The target is the Retrotransposon Copia-like N-terminal domain-containing protein from Camelineae.

Target sequence: MSTSSEAVVVPNSTSLLNVNMSNVTKLTANNFLMWRRQVHALLDGYDLAGYLDGSVAEPDATVTVQGVTSTNPAHKQWKRQDKLIYSGLIGAISVSVQPLLSKATTSAQIWTKLLDTYANPSRGHKQQLREQIKQWKKGSRSD

Starting minibinder: SPSYESFLYRQMLSNLRQFRRNYRSAGGGEASREARRMLQDFLDDLLQDDDEELRAAAREFLRSVQ

Structure prediction before any mutation:
């Protein structure tokens, strides 16, 4: 355990933050709402929650100025910060849940997949209602 | 030289080590094997990253577990 959590509250493009999630109760199928609240609040406190909802978007990998294309420093900084958040998130997720995330390569992709899986009962409810409506339409078509 | 780049290396290496400790404490099974594959895919991604410090962290992690 690190004795120093080196989260810098005042951001600049040369600063990186590693938010220590080792004390977050790991995500299981049964605690998503509590886990989500803890993780979001922690990242929001360091102005990093935008990496979760995508409001801090990945910049272009290159920039072109007067016909000259070069690497974009903002993209490198973004990738560094996102990989730190990504690895921290994975460490806060139990082994039993991690297979759901096998195709997620960014923090936002993790977050979206978890929300789609656990936080949207209305998606499952909507699908269930659609199936019920189909049954009603079949039954209401009389001779 | 020691700077925020040294910070990135140390922090990523620490996160990778915690990731591995979680797998080892969870025991075997199908979910554990899939989670280990996820770590391997992440390491492959780090090894191909443009950032030297991320590549170095992945290499040191792999060396330390061999």
């Amino acid at each position: 355990m690190s004795t120093s959590s080196e989260a810098v509250v005042v951001p600049n493009s040369t600063s990186l933050l590693n938010v220590n999630m080792s004390n977050v109760t790991k995500l299981t199928a049964n605690n998503f709402l509590m886990w989500r609240r803890q993780v979001h609040a922690l990242l929001d406190g360091y102005d990093l929650a935008g990496y979760l909802d995508g409001s801090v978007a990945e910049p272009d990998a290159t920039v072109t100025v007067q016909g000259v294309t070069s690497t974009n420093p903002a993209h490198k900084q973004w990738k560094r910060q996102d990989k730190l958040i990504y690895s921290g998130l994975i460490g806060a997720i139990s082994v039993s849940v991690q297979p759901l995330l096998s195709k997620a390569t960014t923090s936002a992709q993790i977050w979206t997949k978890l929300l789609d899986t656990y936080a949207n009962p209305s998606r499952g409810h909507k699908q269930q209602l659609r199936e019920q409506i189909k049954q009603w339409k079949k039954g209401s078509r009389s001779d | 030289s020691p700077s925020y780049e040294s910070f990135l290396y140390r922090q990523m290496l620490s996160n990778l080590r915690q990731f591995r400790r979680n797998y080892r404490s969870a025991g075997g099974g199908e979910a554990s094997r899939e989670a280990r594959r996820m770590l391997q895919d992440f390491l492959d991604d780090l090894l191909q990253d443009d950032d030297e410090e991320l590549r170095a962290a992945a290499r040191e992690f792999l060396r330390s577990v061999q």

All structures and binding effects here are computed, not measured.

Round 1 puts serine in place of the binder's Phe42, which sits on helix 2 against target Tyr86 and Ser87. In silico, the variant falls far short of the parent (the best design so far, here the starting one). It has no reliable bound pose, probably because a small polar side chain cannot cover the surface that the phenyl ring did.

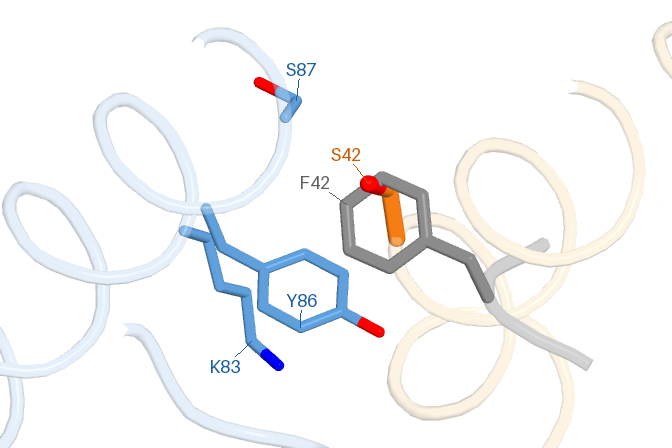
Serine (orange) in place of binder Phe42 (gray), overlaid on the parent's pose, with target Lys83, Tyr86 and Ser87 in blue. Each close-up shows one of several predicted models, with close polar atoms joined by dashes; the text follows the consensus of the predictions, so the two can differ.

Round 2 tries proline in place of the same Phe42. This underperforms the parent by a wide margin and cannot be placed on the target with confidence. Besides removing the ring, proline lacks a backbone NH and may distort helix 2.

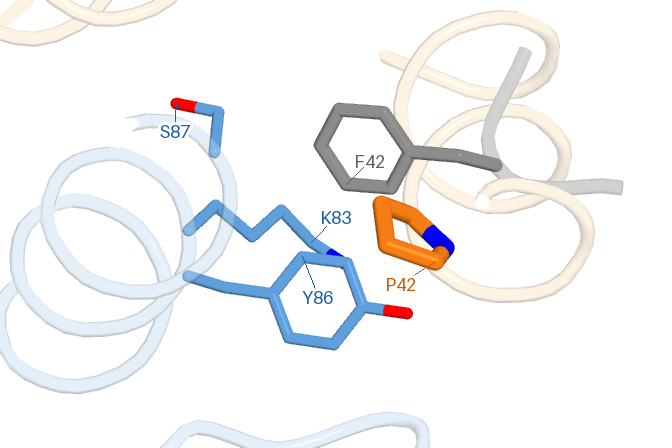
Proline in place of binder Phe42, overlaid on the parent's pose, with target Lys83, Tyr86 and Ser87.

Round 3 combines tyrosine in place of Phe42 with valine in place of Gln11, a helix 1 residue that hydrogen-bonds to target Asn18. The pair underperforms, and its binding mode is uncertain. The added hydroxyl may be awkward to bury, while valine cannot make glutamine's hydrogen bond, so either could be responsible.

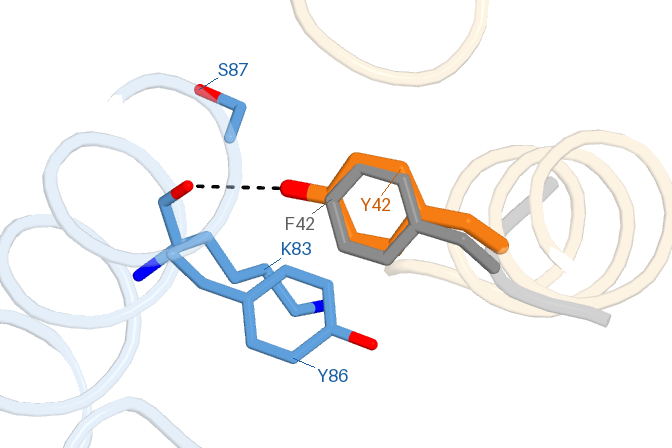
Tyrosine in place of binder Phe42, near target Lys83, Tyr86 and Ser87.

Round 4 puts glutamine in place of both Asn15 and Asn22 on helix 1. Asn15 hydrogen-bonds to target Asn18 and Ser87, and Asn22 to the backbone of target Gly91. The variant underperforms badly, with no dependable pose. An extra methylene could push either amide past its partners.

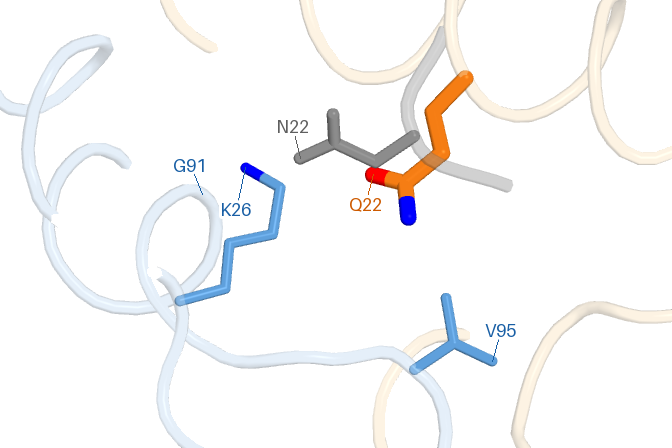
Glutamine in place of binder Asn22, overlaid on the parent's pose, with target Lys26, Gly91 and Val95.

Round 5 tests tyrosine in place of Asp51, a loop residue salt-bridged to target Arg80. It underperforms in silico. Tyrosine still lies against Arg80, while binder Gln18 gains contact with target Gly91 and binder Ala35 loses target Gln98. Packing apparently does not make up for the missing charge pair.

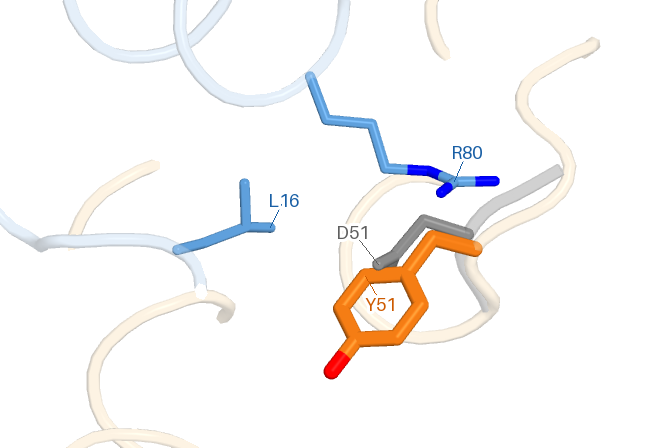
Tyrosine in place of binder Asp51, with the parent overlaid on the new pose, near target Leu16 and Arg80.

Round 6 places histidine where Phe42 meets target Tyr86 and Ser87. The parent far outperforms this variant, for which no convincing complex emerges. Aromatic character alone seems insufficient, as histidine is smaller and more polar than phenylalanine.

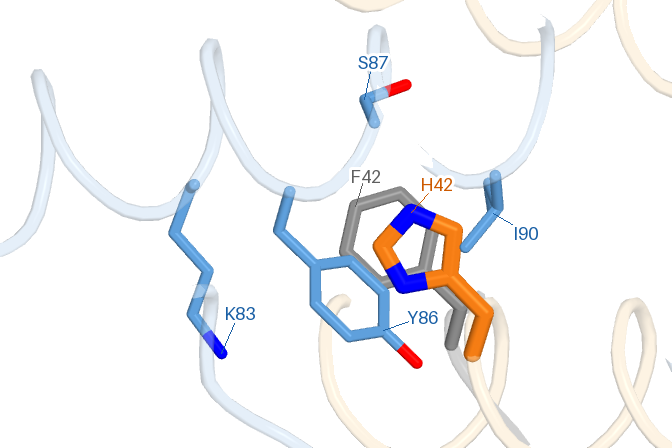
Histidine in place of binder Phe42, with target Lys83, Tyr86, Ser87 and Ile90.

Round 7 introduces arginine in place of Asp41, a helix 2 residue with no consistent target contact. It outperforms the parent in silico and is carried forward. Arg41 hydrogen-bonds to the backbone of target Ser102, which aspartate is probably too short to reach. Binder Asn22 also gains a hydrogen bond to target Lys26, and binder Ala35 shifts from target Gln98 to Val95.

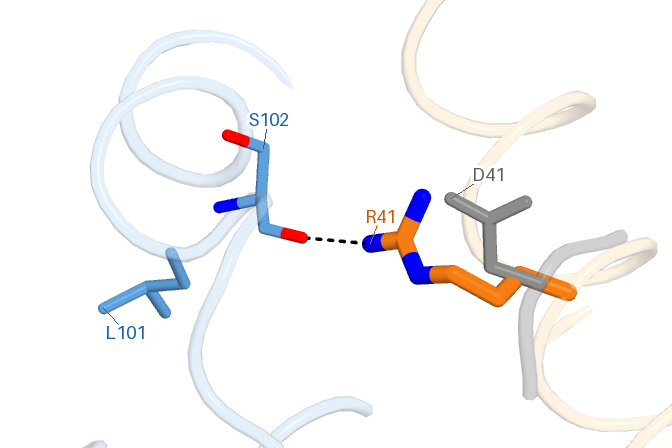
Arginine in place of binder Asp41, beside target Leu101 and Ser102.

Round 8 pairs tyrosine in place of Phe19, which rests on target Ile90 from helix 1, with methionine in place of Phe42. Together they underperform the new parent. Tyr19 keeps Ile90 and hydrogen-bonds to target Gln98, while Met42 touches target Tyr86, Ser87 and Ile90. These added contacts do not explain the decline, though burying a hydroxyl or ordering a flexible chain may carry a cost.

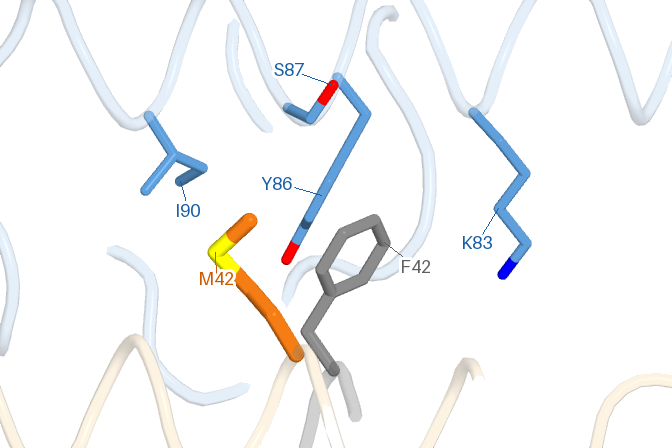
Methionine in place of binder Phe42, with target Lys83, Tyr86, Ser87 and Ile90.

Round 9 has aspartate in place of Glu5, a loop residue with no lasting target contact, and tryptophan in place of Met12, which meets target Lys83 and Leu84 from helix 1. This combination underperforms. Asp5 stays free, Trp12 additionally reaches target Arg80, and some contacts form elsewhere. However, binder Phe7 loses target Leu16 and Leu17, and binder Leu8 loses Arg80, suggesting that the bulky indole displaces the start of helix 1. Its effect is not isolated here.

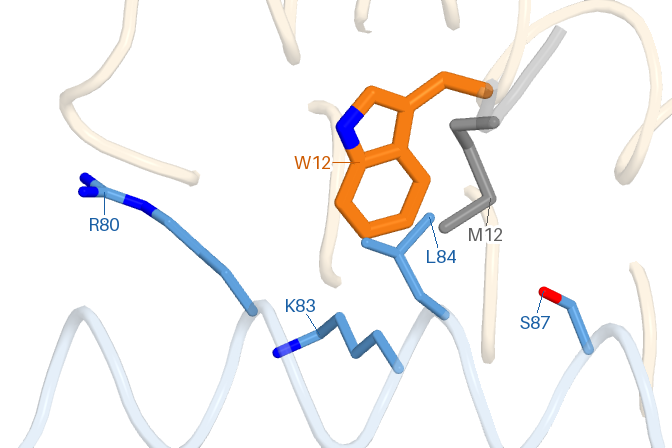
Tryptophan in place of binder Met12, among target Arg80, Lys83, Leu84 and Ser87.

Round 10 uses leucine in place of Tyr4, a loop residue lying against target Thr14. The result is about level with the parent, which is retained. Leucine makes the same contact, so the aromatic ring appears dispensable.

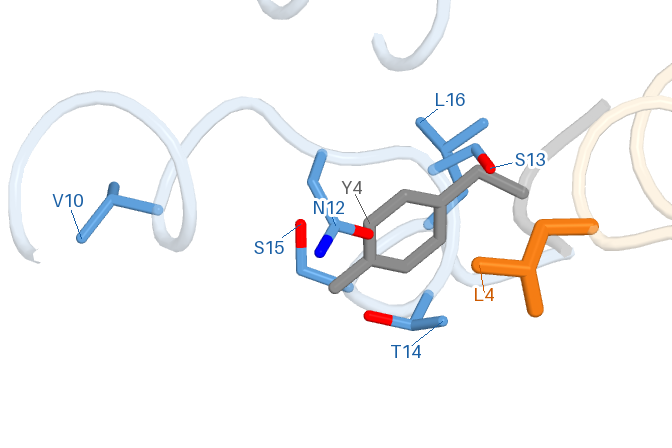
Leucine in place of binder Tyr4, near target Ser13, Thr14 and Leu16.

Round 11 puts lysine in place of Tyr23, which only grazes target Val95 from helix 1. The variant underperforms heavily and has no well-defined pose. So slight a contact hardly explains this, but the ring may support the binder's own fold, or a charge may be unwelcome beside Val95.

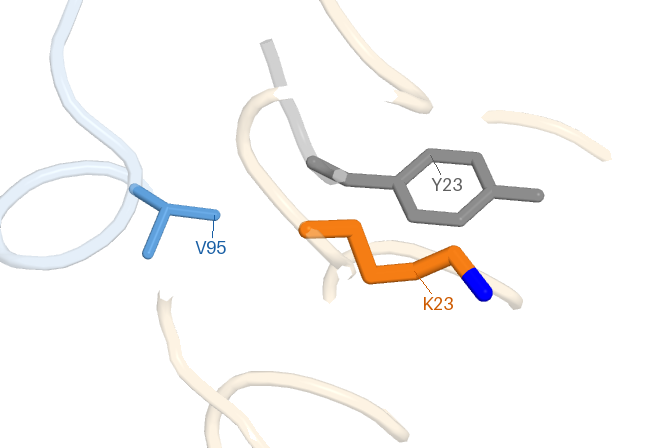
Lysine in place of binder Tyr23, beside target Val95.

Round 12 tries tyrosine in place of Met12, the neighbor of target Lys83 and Leu84. It falls far below the parent in silico, and its placement is unreliable. Taken with the tryptophan variant, this suggests that the site suits a slim, flexible chain better than a large ring.

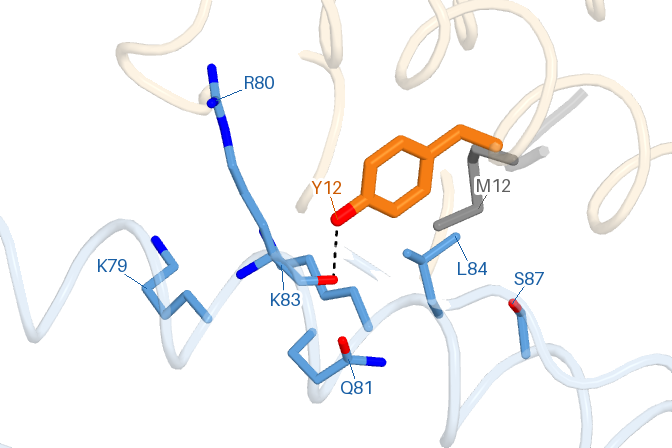
Tyrosine in place of binder Met12, with target Arg80, Lys83, Leu84 and Ser87.

Round 13 brings aspartate in place of Glu34, which leans on target Pro99 from helix 2, and methionine in place of Leu54, which brushes target Lys83 from helix 3. The pair greatly underperforms. Asp34 keeps Pro99 and Met54 settles against Lys83, but binder Asn22 loses its hydrogen bond to target Lys26. The contacts scarcely account for so large a drop; aspartate's low helix propensity or altered packing around Met54 might contribute.

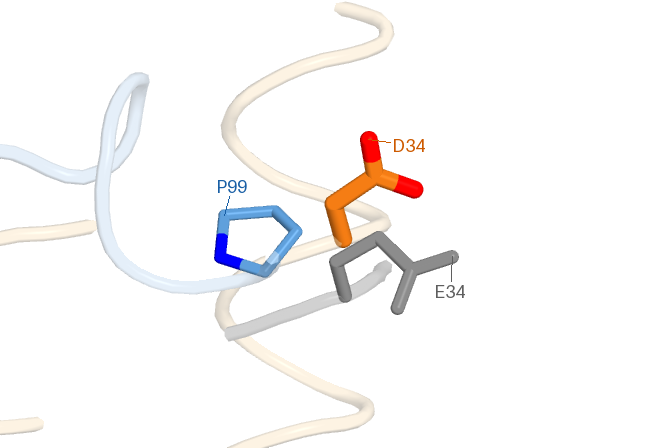
Aspartate in place of binder Glu34, beside target Pro99.

Round 14 tests isoleucine in place of Asn15, which in this parent hydrogen-bonds to target Asn18, Ser87 and the Leu84 backbone. It underperforms severely, leaving no trustworthy pose. Isoleucine's side chain cannot form those bonds, and the glutamine variant is also consistent with a need for a short polar residue.

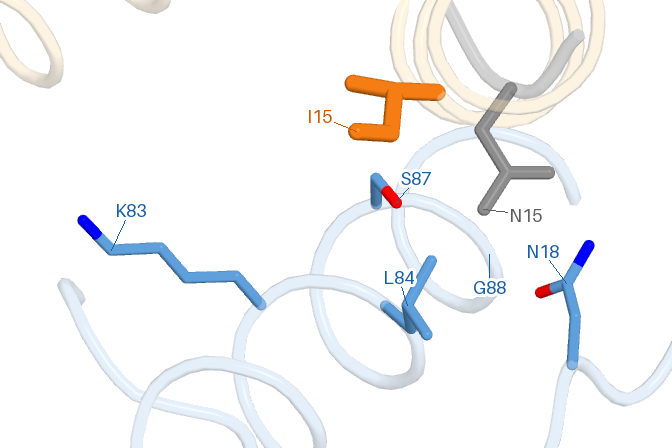
Isoleucine in place of binder Asn15, overlaid on the parent's pose, with target Asn18, Leu84 and Ser87.

Round 15 combines glutamate in place of Tyr4, which contacts target Thr14, with arginine in place of Gln18, which skims target Ser22, Lys26 and Gly91 from helix 1. The variant outperforms in silico and becomes the parent. Glu4 has no stable partner and Arg18 only brushes target Asn20, so direct contacts do not explain the gain. Longer-range electrostatics might, but neither substitution can be credited alone.

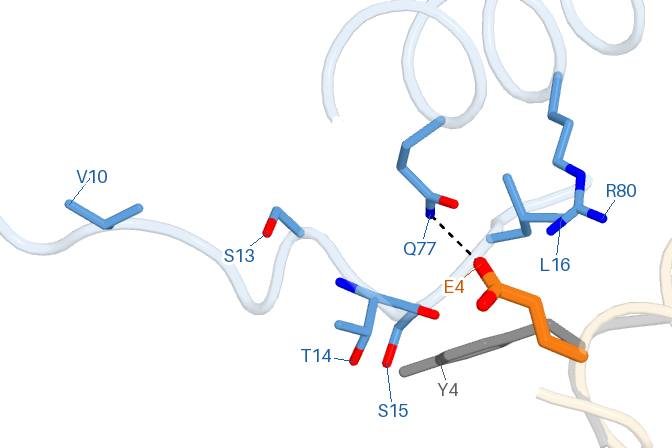
Glutamate in place of binder Tyr4, with target Thr14, Leu16, Gln77 and Arg80.

Round 16 puts leucine in place of Asp51, the salt-bridge partner of target Arg80. This underperforms the parent. Leucine rests against Arg80, and binder Asn22 no longer packs against target Lys26. As with tyrosine, losing the negative charge is the likely cost.

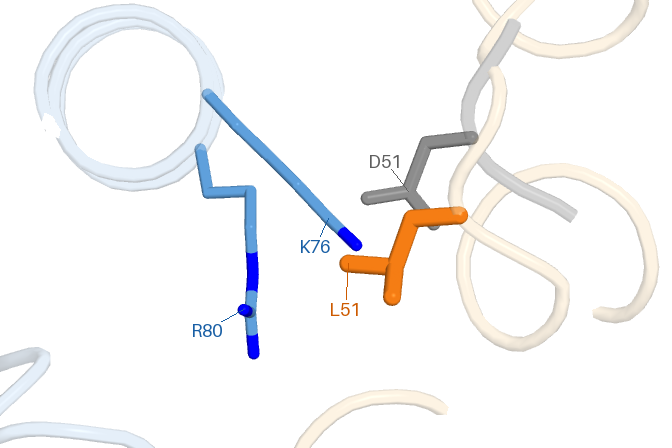
Leucine in place of binder Asp51, near target Lys76 and Arg80.

Round 17 tries aspartate in place of Glu4, which has no regular contact with the target. Performance is essentially unchanged, and Glu4 stays. Asp4 makes only glancing contact with target Asn12 and Ser13, as might be expected of a tolerant position at the rim.

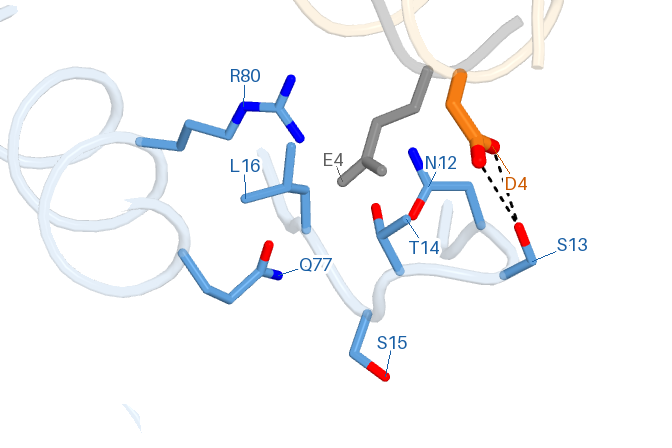
Aspartate in place of binder Glu4, near target Asn12, Ser13 and Thr14.

Round 18 introduces alanine in place of Leu8, which sits on helix 1 against target Leu16, Arg80 and Leu84. It outperforms the parent by a wide margin in silico and is kept. Ala8 only just reaches Arg80 and Leu84, but binder Gln11 now meets target Leu84, binder Met12 meets target Ser87, and binder Arg18 hydrogen-bonds to the backbone of target Met21. Binder Gln11 and Asn15 give up their hydrogen bonds to target Asn18. The smaller side chain plausibly lets helix 1 settle into a better overall fit.

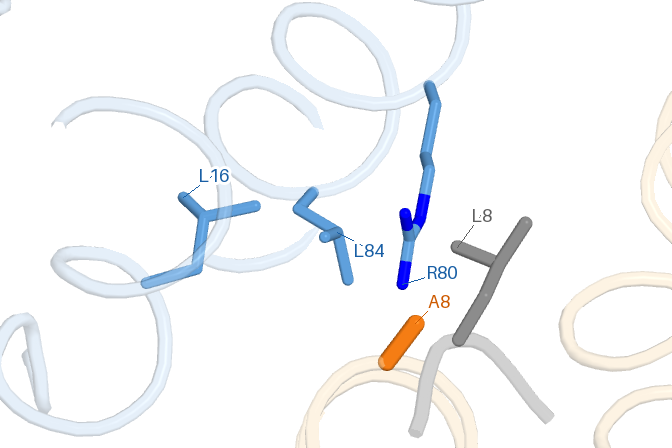
Alanine in place of binder Leu8, with target Leu16, Arg80 and Leu84.

The best design carries glutamate in place of Tyr4, alanine in place of Leu8, and arginine in place of both Gln18 and Asp41. It far outperforms the starting design in silico, and its interface is predicted with confidence.

Final sequence: SPSEESFAYRQMLSNLRRFRRNYRSAGGGEASREARRMLQRFLDDLLQDDDEELRAAAREFLRSVQ

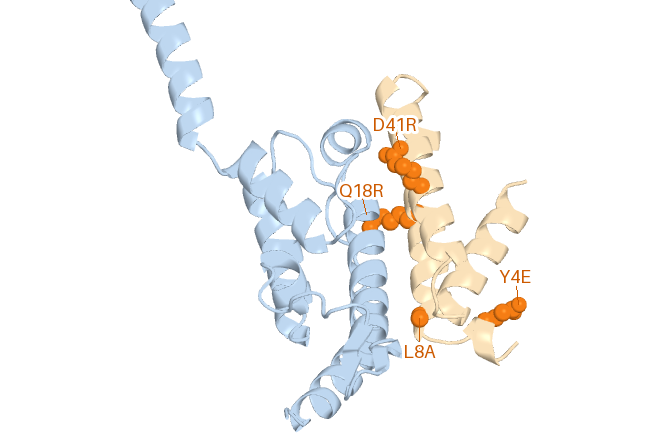
The whole final complex, with the target in pale blue, the binder in pale orange and the substituted side chains as orange spheres.

For this target, the predictions favor a hydrophobic center on the target helix running through Lys83 to Gly91. Binder Phe42 covers target Lys83, Tyr86 and Ser87, flexible Met12 fits against target Leu84, and Phe19 lies on target Ile90. Short amides appear to suit binder positions 15 and 22, where they hydrogen-bond to target Ser87 and to target Lys26 and Gly91, respectively. Alanine is preferred to leucine at binder position 8, and tyrosine to lysine at position 23, beside target Val95.

Around that center, the predictions favor acidic residues facing the target's basic patch: binder Asp45 and Asp49 pair with target Lys83, and binder Asp51 and Glu53 with target Arg80. Long hydrogen-bond donors can reach the target's backbone, as binder Arg41 does at Ser102 and Arg18 at Met21 and Gly91, although only Arg41 is tested alone. Binder position 4 is comparatively permissive.

The computed results argue against small, polar or helix-breaking residues at binder position 42, large rings at 12, a branched hydrophobic residue at 15, and removing the charge at 51. They also caution against judging a substitution by its own contacts, since one that touches more of the target can underperform, and trimming a side chain may let its neighbors fit better.